Interviewer: The target is GH02741p1, from Endopterygota: MSDTRKDPCKPNACRIQACLTKNHYQEDKCLDVLEAMRQCCLKWHKESLCCSGIDLEKTYLPDASKEKNATGKSNK

The starting nanobody is: EVQLVESGGGLVQPGRSLTLSCAASGFISGFFFIGWYRQAPGKQRELVAAIISGGTDYADSVKGRFTISRDNAKNSIYLQMNSLRPEDTALYYCAAFSLREVKYYWGQGTQVTVSS

Folding the sequences together gives this model.
Amino acid sequence: MSDTRKDPCKPNACRIQACLTKNHYQEDKCLDVLEAMRQCCLKWHKESLCCSGIDLEKTYLPDASKEKNATGKSNK
Amino acid sequence: EVQLVESGGGLVQPGRSLTLSCAASGFISGFFFIGWYRQAPGKQRELVAAIISGGTDYADSVKGRFTISRDNAKNSIYLQMNSLRPEDTALYYCAAFSLREVKYYWGQGTQVTVSS
């Protein structure tokens, strides 16, 4: 707690605030920076106070990668 | 649903102080951001002060004069405004942003007028 300047996801938090301000608080224009925050929190949620309350299981972006991987998932 | 209620605005002379309060109704765990914005007539709404996990941010125009604070037990935040100037005249909004919901919650605003 005393080392908040070393929060590994604080830069992502700053980008979210900047994006929302730039886009007049239109949340749907900032989904990419929100997803970047979620990705940071997947790695750092036990370390970062910025990750409190986030839903790590729910992506902010639409998922369209249904047929890409060759892991036995096929979409013809 | 979360509601934010501001209070403490008013008419004051330059150089005086005011304290704004914002009480949140309902449970607000998980807010990424909570703070104060203001909008003067004919201008865009601007950030005044915010608490983000890991610190506080202030607009350059209010640094050293305004202080934001939070009382987690009361789900409330406060804005202490010292050395008020006519250019601080604006409608002041309490706002909170939820990462989980991807949603800003806004209060109705409280008017601060600084005039001699």
């Amino acid at each position: 707690m005393s080392d908040t300047r070393k929060d590994p996801c604080k830069p992502n938090a700053c980008r979210i605030q900047a994006c929302l301000t730039k886009n007049h608080y239109q949340e749907d224009k900032c989904l990419d920076v929100l997803e970047a925050m979620r990705q940071c929190c997947l790695k750092w949620h036990k370390e970062s106070l910025c990750c409190s309350g986030i839903d790590l299981e729910k992506t902010y972006l639409p998922d369209a990668s249904k047929e890409k991987n060759a892991t036995g998932k096929s979409n013809k | 649903e979360v509601q934010l209620v501001e209070s403490g605005g008013g008419l004051v002379q330059p150089g005086r102080s005011l304290t704004l309060s914002c009480a949140a109704s309902g449970f607000i765990s998980g807010f990424f951001f909570i703070g104060w914005y203001r909008q003067a007539p004919g201008k865009q709404r601007e950030l005044v002060a915010a608490i983000i996990s890991g610190g506080t941010d202030y607009a350059d125009s209010v640094k050293g004069r305004f202080t934001i604070s939070r009382d987690n037990a009361k789900n409330s935040i406060y804005l202490q405004m010292n050395s008020l100037r006519p250019e601080d005249t604006a409608l002041y909004y309490c706002a909170a942003f939820s990462l989980r919901e991807v949603k800003y919650y806004w209060g109705q605003g409280t008017q601060v007028t600084v005039s001699s």

Designer: Every structure and outcome here is computed, not measured, with each effect judged by a score of the predicted interface.

Interviewer: Numbering each chain sequentially, the first nanobody mutant is Gly30→Met/Phe97→Ile. How does it fare?

Designer: It is expected to be a weaker binder than the start, which stays. In CDR1, Gly30 only grazes the target, while Phe97 in CDR3 rests against target Leu20, Glu27 and Leu34. Isoleucine may cover that largely hydrophobic patch less well than a broad ring, but the mutant has no reliable pose to confirm this.

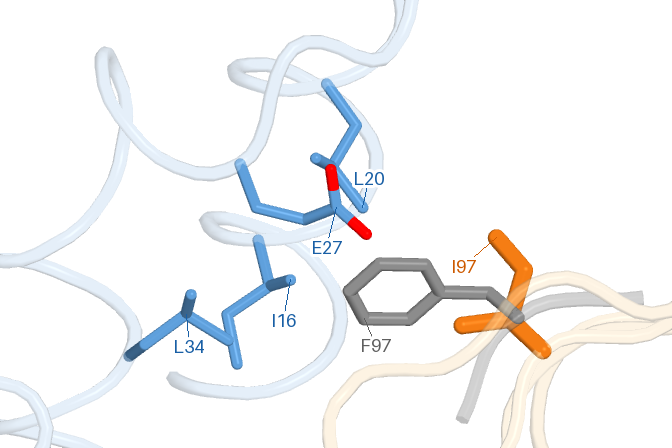
Phe97→Ile near target Ile16, Leu20, Glu27 and Leu34, with the old side chain gray, the new one orange and target residues blue. Dashes in these pictures mark polar contacts in a single prediction; the text counts only contacts that most of the models share.

Interviewer: What about Gly30→Glu/Ser53→Gly?

Designer: Affinity is expected to be about unchanged, so the start is kept. Glu30 finds no lasting partner. In CDR2, Ser53 lies against target Leu49 and Cys50 and hydrogen-bonds to the Leu49 backbone, whereas glycine hardly reaches either, suggesting those contacts contribute little.

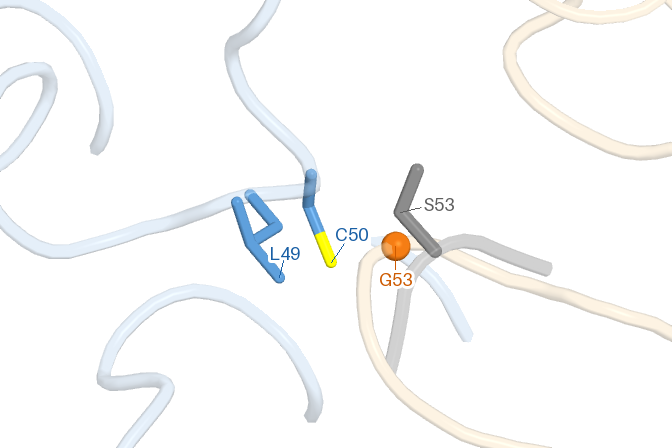
Ser53→Gly beside target Leu49 and Cys50.

Interviewer: And Leu99→Val/Tyr104→Met, both in CDR3?

Designer: This pair is expected to enhance affinity and is carried forward. Val99 keeps leucine's contact with target Ile54 and its backbone hydrogen bond to target Tyr60, and adds target Leu34 and Gly53. Met104 retains target Tyr25 and a backbone bond to target Glu27 but gives up target Leu20, which binder Phe33 now meets. Binder Phe97 gains target Ile16, while binder Arg100 loses its bond to target Gly53. The smaller side chains may let the loop settle more snugly.

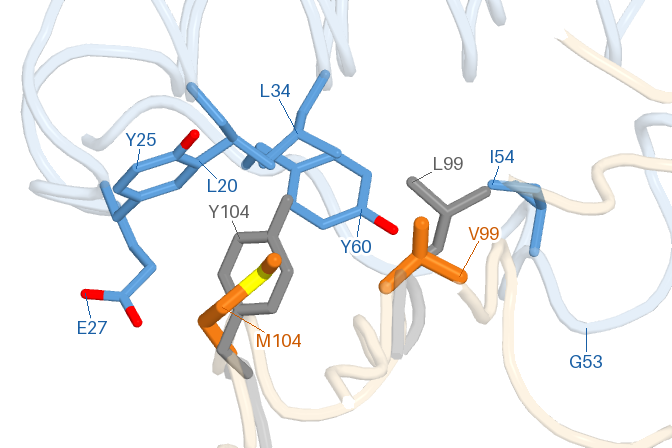
Leu99→Val/Tyr104→Met among target Leu20, Tyr25, Glu27, Leu34, Gly53, Ile54 and Tyr60.

Interviewer: What does Phe33→Gln/Lys103→Tyr do?

Designer: It is expected to reduce affinity sharply and is dropped. Phe33 in CDR1 leans on target Gln17 and Leu20, while Lys103 in CDR3 merely brushes target Glu27. A polar glutamine may be a poor substitute for that hydrophobic cover, though the mutant cannot be placed with confidence.

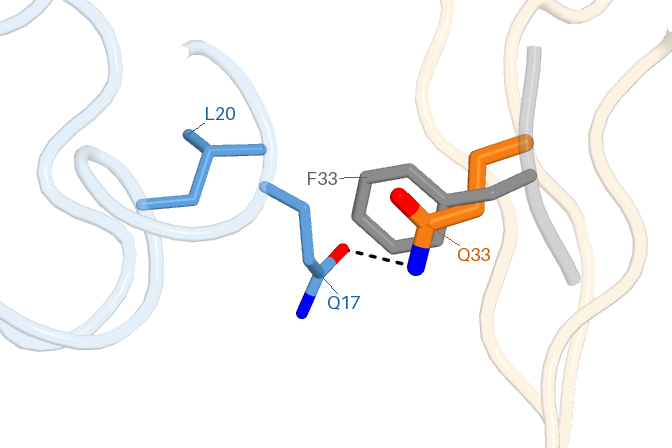
Phe33→Gln with target Gln17 and Leu20.

Interviewer: How does Val99→Phe/Met104→Asn compare with the best design so far?

Designer: It is inferior by the score, so Val99 and Met104 stay. Phe99 reaches further, to target Ile16 and Met37, but loses the backbone bond to target Tyr60, and binder Phe97 leaves Ile16. Asn104 adds a hydrogen bond to target Glu27 but abandons target Tyr25. The new contacts apparently do not repay those displaced.

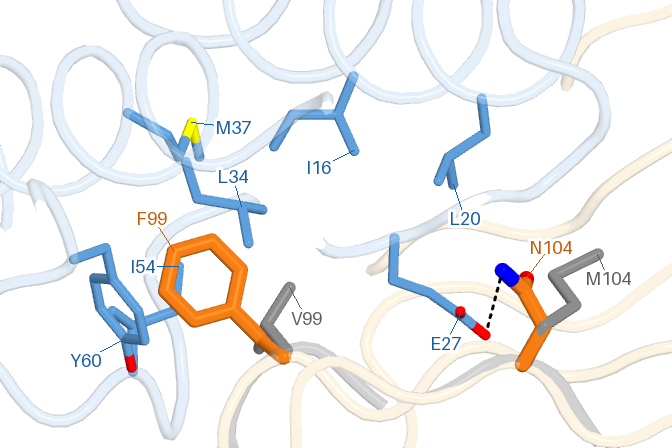
Val99→Phe/Met104→Asn among target Ile16, Leu20, Glu27, Leu34, Met37, Ile54 and Tyr60.

Interviewer: What happens with Ser53→Thr/Val102→Gly?

Designer: That mutant is expected to be a much weaker binder and is set aside. Ser53 sits by target Leu49 and Cys50, and Val102 in CDR3 fits against target Glu27, Leu34 and Tyr60. Glycine removes that side chain and may loosen the loop, but no dependable pose emerges, and threonine could share the blame.

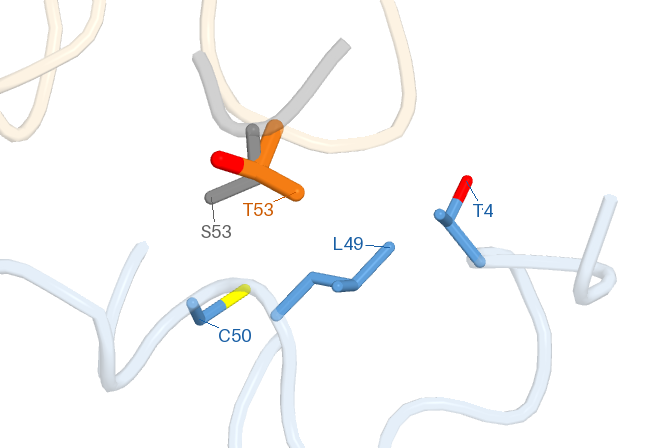
Ser53→Thr near target Thr4, Leu49 and Cys50.

Interviewer: And Gly55→Thr/Phe97→Leu?

Designer: By the score it is far inferior, and neither edit is kept. Gly55 in CDR2 has no consistent target contact, whereas Phe97 spans target Ile16, Leu20 and Leu34. The mutant's placement is uncertain, but this helical surface may need the ring's shape as well as its hydrophobicity.

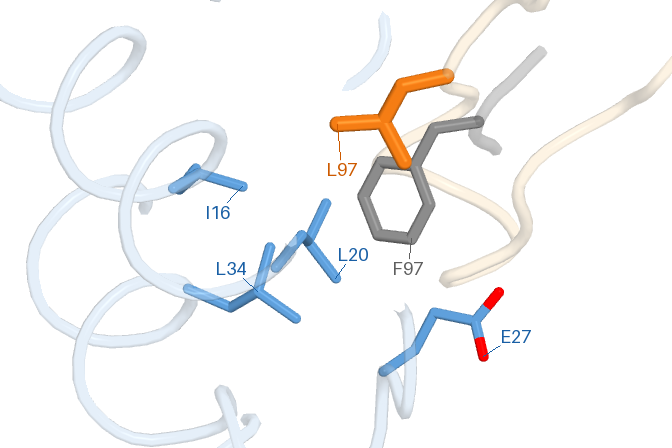
Phe97→Leu with target Ile16, Leu20, Glu27 and Leu34.

Interviewer: What about Ser53→Thr/Asp57→Arg, both in CDR2?

Designer: These edits are expected to reduce affinity and are discarded. Threonine meets target Leu49 and Cys50 just as serine does. Asp57 skims target Gln17, and arginine skims both that residue and target Cys14. The contacts explain little, though a positive charge may be unwelcome near target Lys10.

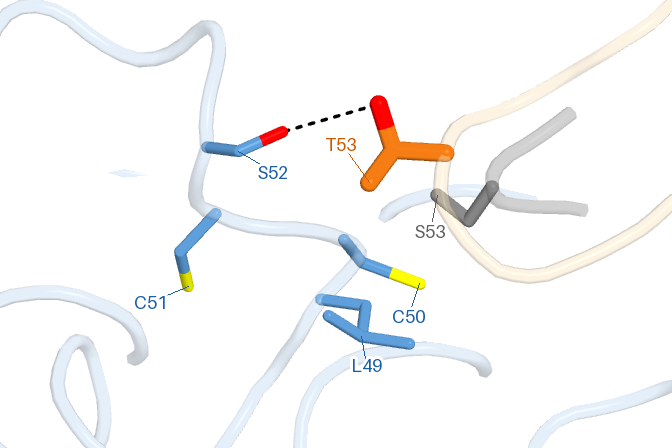
Ser53→Thr beside target Leu49, Cys50, Cys51 and Ser52.

Interviewer: How does Ala50→Asn/Phe97→Ile come out?

Designer: A much weaker binder is expected, so the best design so far stands. Ala50 in CDR2 lies at the edge of target Gln17, and there is no trustworthy pose to show what asparagine does there. Losing the Phe97 ring from target Ile16, Leu20 and Leu34 is again a plausible cause, although that edit never appears alone.

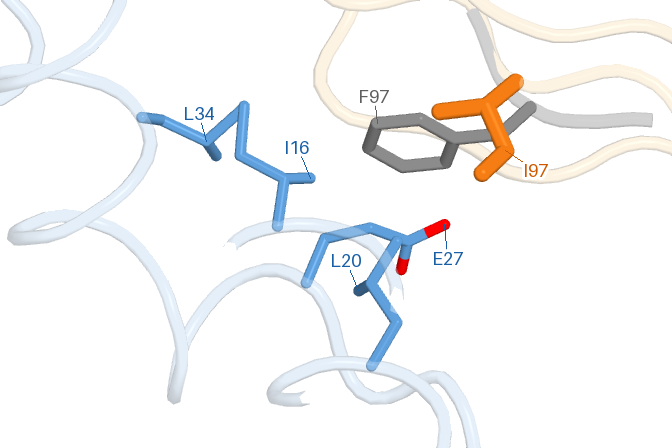
Phe97→Ile with target Ile16, Leu20, Glu27 and Leu34.

Interviewer: What does Phe32→Leu/Asp57→Glu do?

Designer: It is expected to be a stronger binder and becomes the best design so far. Leu32 in CDR1 keeps phenylalanine's contacts with target Ala13, Ile16 and Met37 and adds target Cys50. Glu57, one carbon longer than aspartate, forms a salt bridge with target Lys10. Better hydrophobic fit, longer reach for the charge, or both could account for the gain.

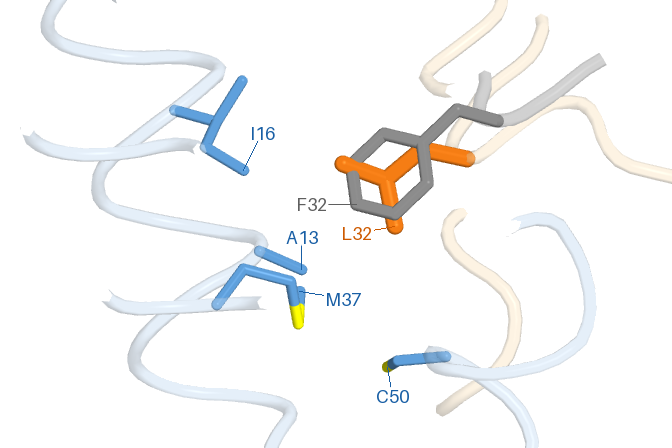
Phe32→Leu among target Ala13, Ile16, Met37 and Cys50.

Interviewer: And Phe33→Ile/Ser53→Gly?

Designer: This mutant is superior by the score, and both edits are adopted. Ile33 holds target Gln17 but releases target Leu20. Binder position 53, already only brushing target Leu49 and Cys50, now also brushes target Thr4 and Asp7, and binder Glu57 settles against target Lys10. Trimming bulk may allow a closer approach, though the edited residues' own contacts hardly explain the gain.

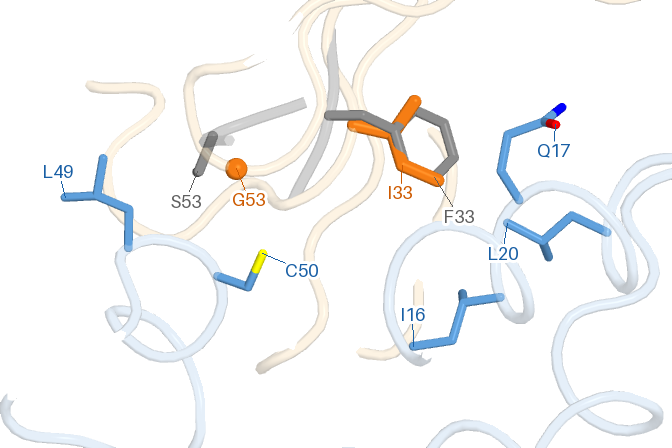
Phe33→Ile/Ser53→Gly near target Ile16, Gln17, Leu20, Leu49 and Cys50.

Interviewer: What about Ile52→Met/Val102→Leu?

Designer: The pair is expected to reduce affinity greatly and is dropped. In CDR2, Met52 keeps target Ala13 and Gln17 but trades target Lys10 for Cys14. Leu102 retains target Glu27 while losing Leu34 and Tyr60, and binder Val99 loses its backbone bond to that tyrosine. Both sites seem sensitive to shape, since the replacements are still hydrophobic.

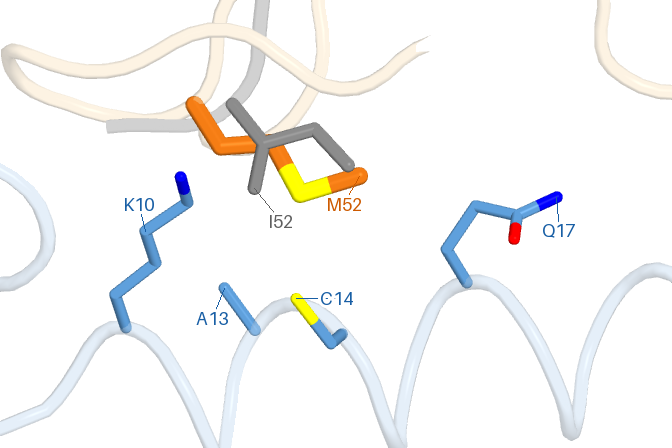
Ile52→Met with target Lys10, Ala13, Cys14 and Gln17.

Interviewer: How does Leu32→Ile/Gly54→Asp fare?

Designer: It is expected to be a weaker binder and is not kept. Ile32 preserves leucine's contacts except for target Met37. In CDR2, Gly54 lightly touches target Thr4 and Leu49, whereas aspartate puts a negative charge near target Asp7. Lost packing and charge repulsion may both contribute.

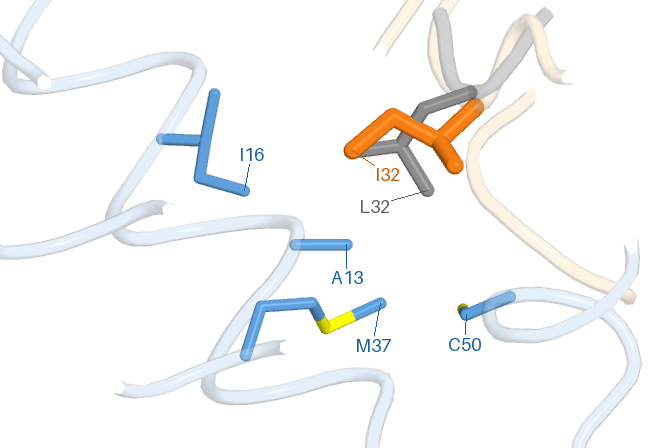
Leu32→Ile among target Ala13, Ile16, Met37 and Cys50.

Interviewer: And Gly30→Arg/Ile33→Leu?

Designer: That is far inferior by the score, so Gly30 and Ile33 remain. Arg30 scarcely meets target Gly53, and Leu33 contacts target Gln17 as isoleucine does. The losses lie elsewhere: binder Leu32 leaves target Met37, binder Ile52 leaves target Gln17, and framework Arg45 loses its backbone bond to target Tyr25. This suggests a shift in how the whole nanobody sits.

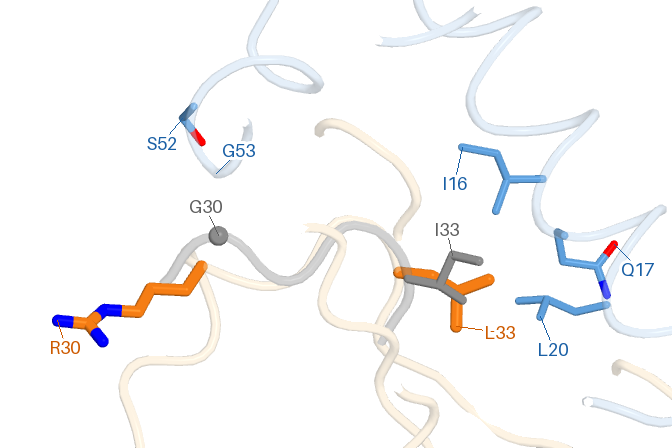
Gly30→Arg/Ile33→Leu near target Ile16, Gln17, Leu20, Ser52 and Gly53.

Interviewer: What happens with Gly30→Leu/Gly54→Ser?

Designer: It is expected to reduce affinity, and both glycines stay. Leu30 finds no stable contact, Ser54 only grazes target Asp7 and Leu49, and binder Leu32 again loses target Met37. The added side chains may disturb the loops while offering little in return.

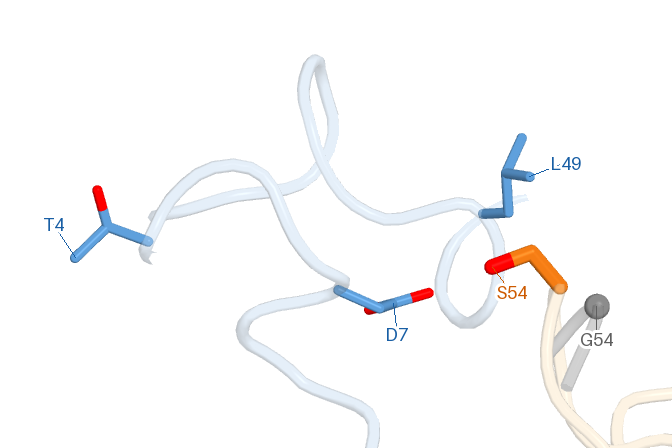
Gly54→Ser beside target Thr4, Asp7 and Leu49.

Interviewer: What does Ile52→Val/Phe97→Tyr do?

Designer: It is expected to be a far weaker binder and is rejected. The shorter Val52 gains a backbone bond to target Lys10 but no longer reaches target Gln17. Tyr97 covers the same residues as phenylalanine, although its hydroxyl may suit that nonpolar patch poorly. Binder Leu32 also loses target Met37, and binder Arg45 its bond to target Tyr25. Either edit could be responsible.

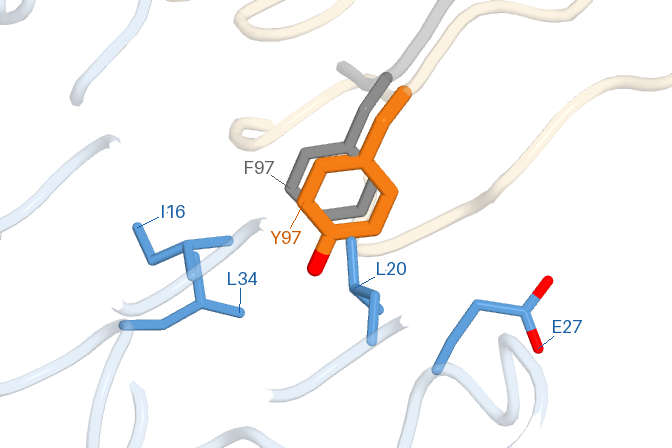
Phe97→Tyr with target Ile16, Leu20, Glu27 and Leu34.

Interviewer: How about Gly55→Ser/Val99→Thr?

Designer: These edits are expected to enhance affinity and are carried forward. Ser55 hydrogen-bonds to target Lys10, which glycine only approaches, and binder Ile52 gains a backbone bond to the same lysine. Thr99, shaped much like valine, keeps target Leu34, Ile54 and the backbone bond to Tyr60, while its hydroxyl bonds to the backbone of target Gly53. Each edit seems to supply a polar partner with little crowding.

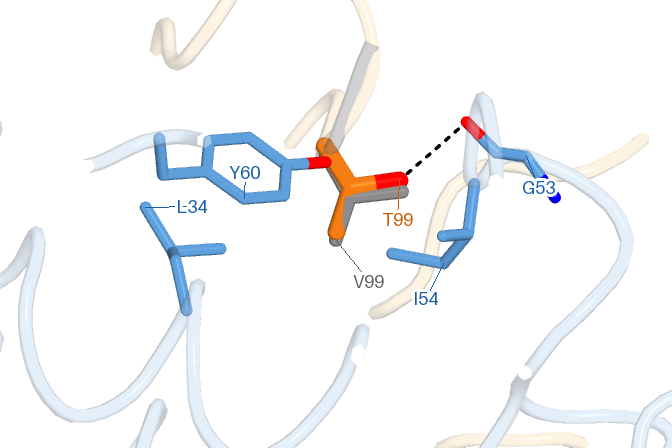
Val99→Thr among target Leu34, Gly53, Ile54 and Tyr60.

Interviewer: And Ile33→Phe/Met104→Gln?

Designer: By the score it is far inferior to the best design so far, which stands. Phe33 still meets target Gln17, and Gln104 keeps methionine's contacts with target Tyr25 and Glu27. In the binder's framework, however, Arg45 loses target Tyr25 and Leu47 loses target Gln17, although Tyr37 gains a hydrogen bond to Tyr25. The bulkier ring or the more polar glutamine may tilt the framework away.

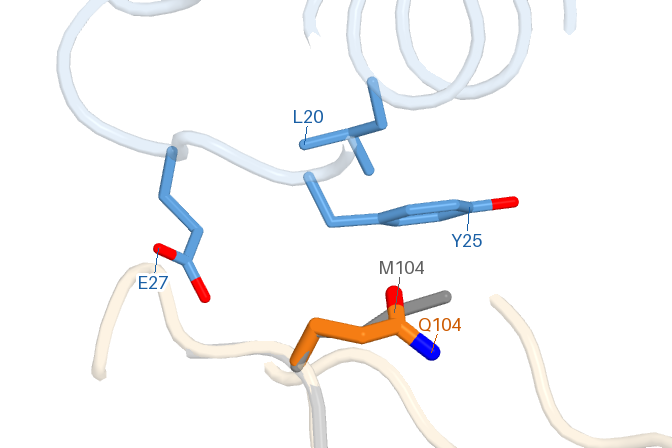
Met104→Gln near target Leu20, Tyr25 and Glu27.

Interviewer: What about Leu32→Val/Ile52→Glu?

Designer: This is expected to reduce affinity greatly, and neither edit is kept. Val32 loses target Ile16 and hardly reaches target Ala13, Met37 and Cys50. Glu52 forms a salt bridge with target Lys10 but gives up the backbone bond to it, along with target Ala13 and Gln17. Binder Arg45 also leaves target Tyr25. A new charge pair apparently cannot replace so much packing.

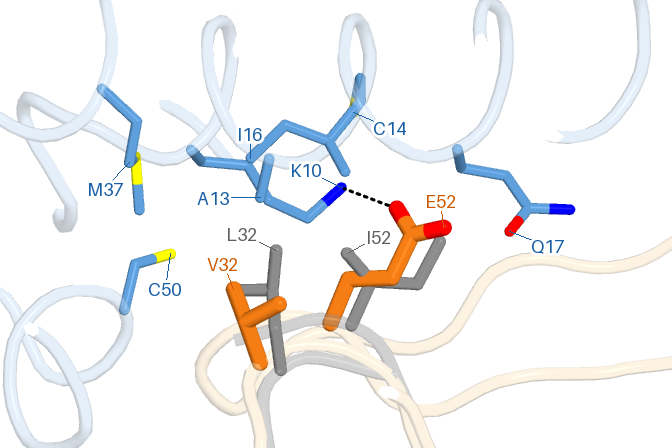
Leu32→Val/Ile52→Glu among target Lys10, Ala13, Cys14, Ile16, Gln17, Met37 and Cys50.

Interviewer: Which design is best overall?

Designer: The one carrying Phe32→Leu/Phe33→Ile/Ser53→Gly/Gly55→Ser/Asp57→Glu/Leu99→Thr/Tyr104→Met. It is expected to be a much stronger binder than the start, and its interface is predicted with confidence. Its sequence is: EVQLVESGGGLVQPGRSLTLSCAASGFISGFLIIGWYRQAPGKQRELVAAIIGGSTEYADSVKGRFTISRDNAKNSIYLQMNSLRPEDTALYYCAAFSTREVKMYWGQGTQVTVSS

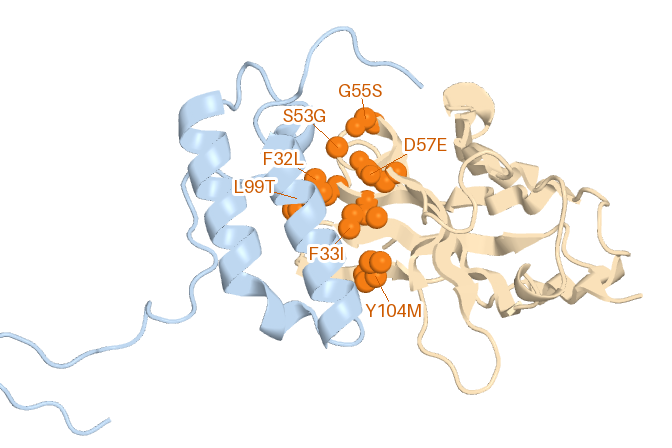
The final complex, with the target pale blue, the binder pale orange and side chains that differ from the start as orange spheres.

Interviewer: What does this target want from a binder?

Designer: The predictions favor closely fitted hydrophobic side chains on its helices, though paired edits make each preference an inference. Binder Phe97 covers target Ile16, Leu20 and Leu34, and binder Leu32 spans target Ala13, Ile16, Met37 and Cys50. Side chains branched near the backbone suit the neighboring sites: binder Ile33 and Ile52 around target Gln17, and binder Val102 against target Glu27, Leu34 and Tyr60.

Around that core, they favor polar groups with a partner in reach. Binder Ser55 and Glu57 engage target Lys10, and the compact binder Thr99 bonds to target Gly53 and Tyr60. Target Tyr25 is held by binder Met104 together with framework Tyr37, Arg45 and Trp106, so the interface extends beyond the CDRs.

The predictions argue against replacing binder Phe97, shortening Leu32, resizing Ile52 or Val102, or placing an acid near target Asp7. Glycine serves well at binder positions 30, 53 and 54, where side chains find little to hold. Even a conservative edit or a new salt bridge is disfavored when it comes at the cost of the surrounding packing.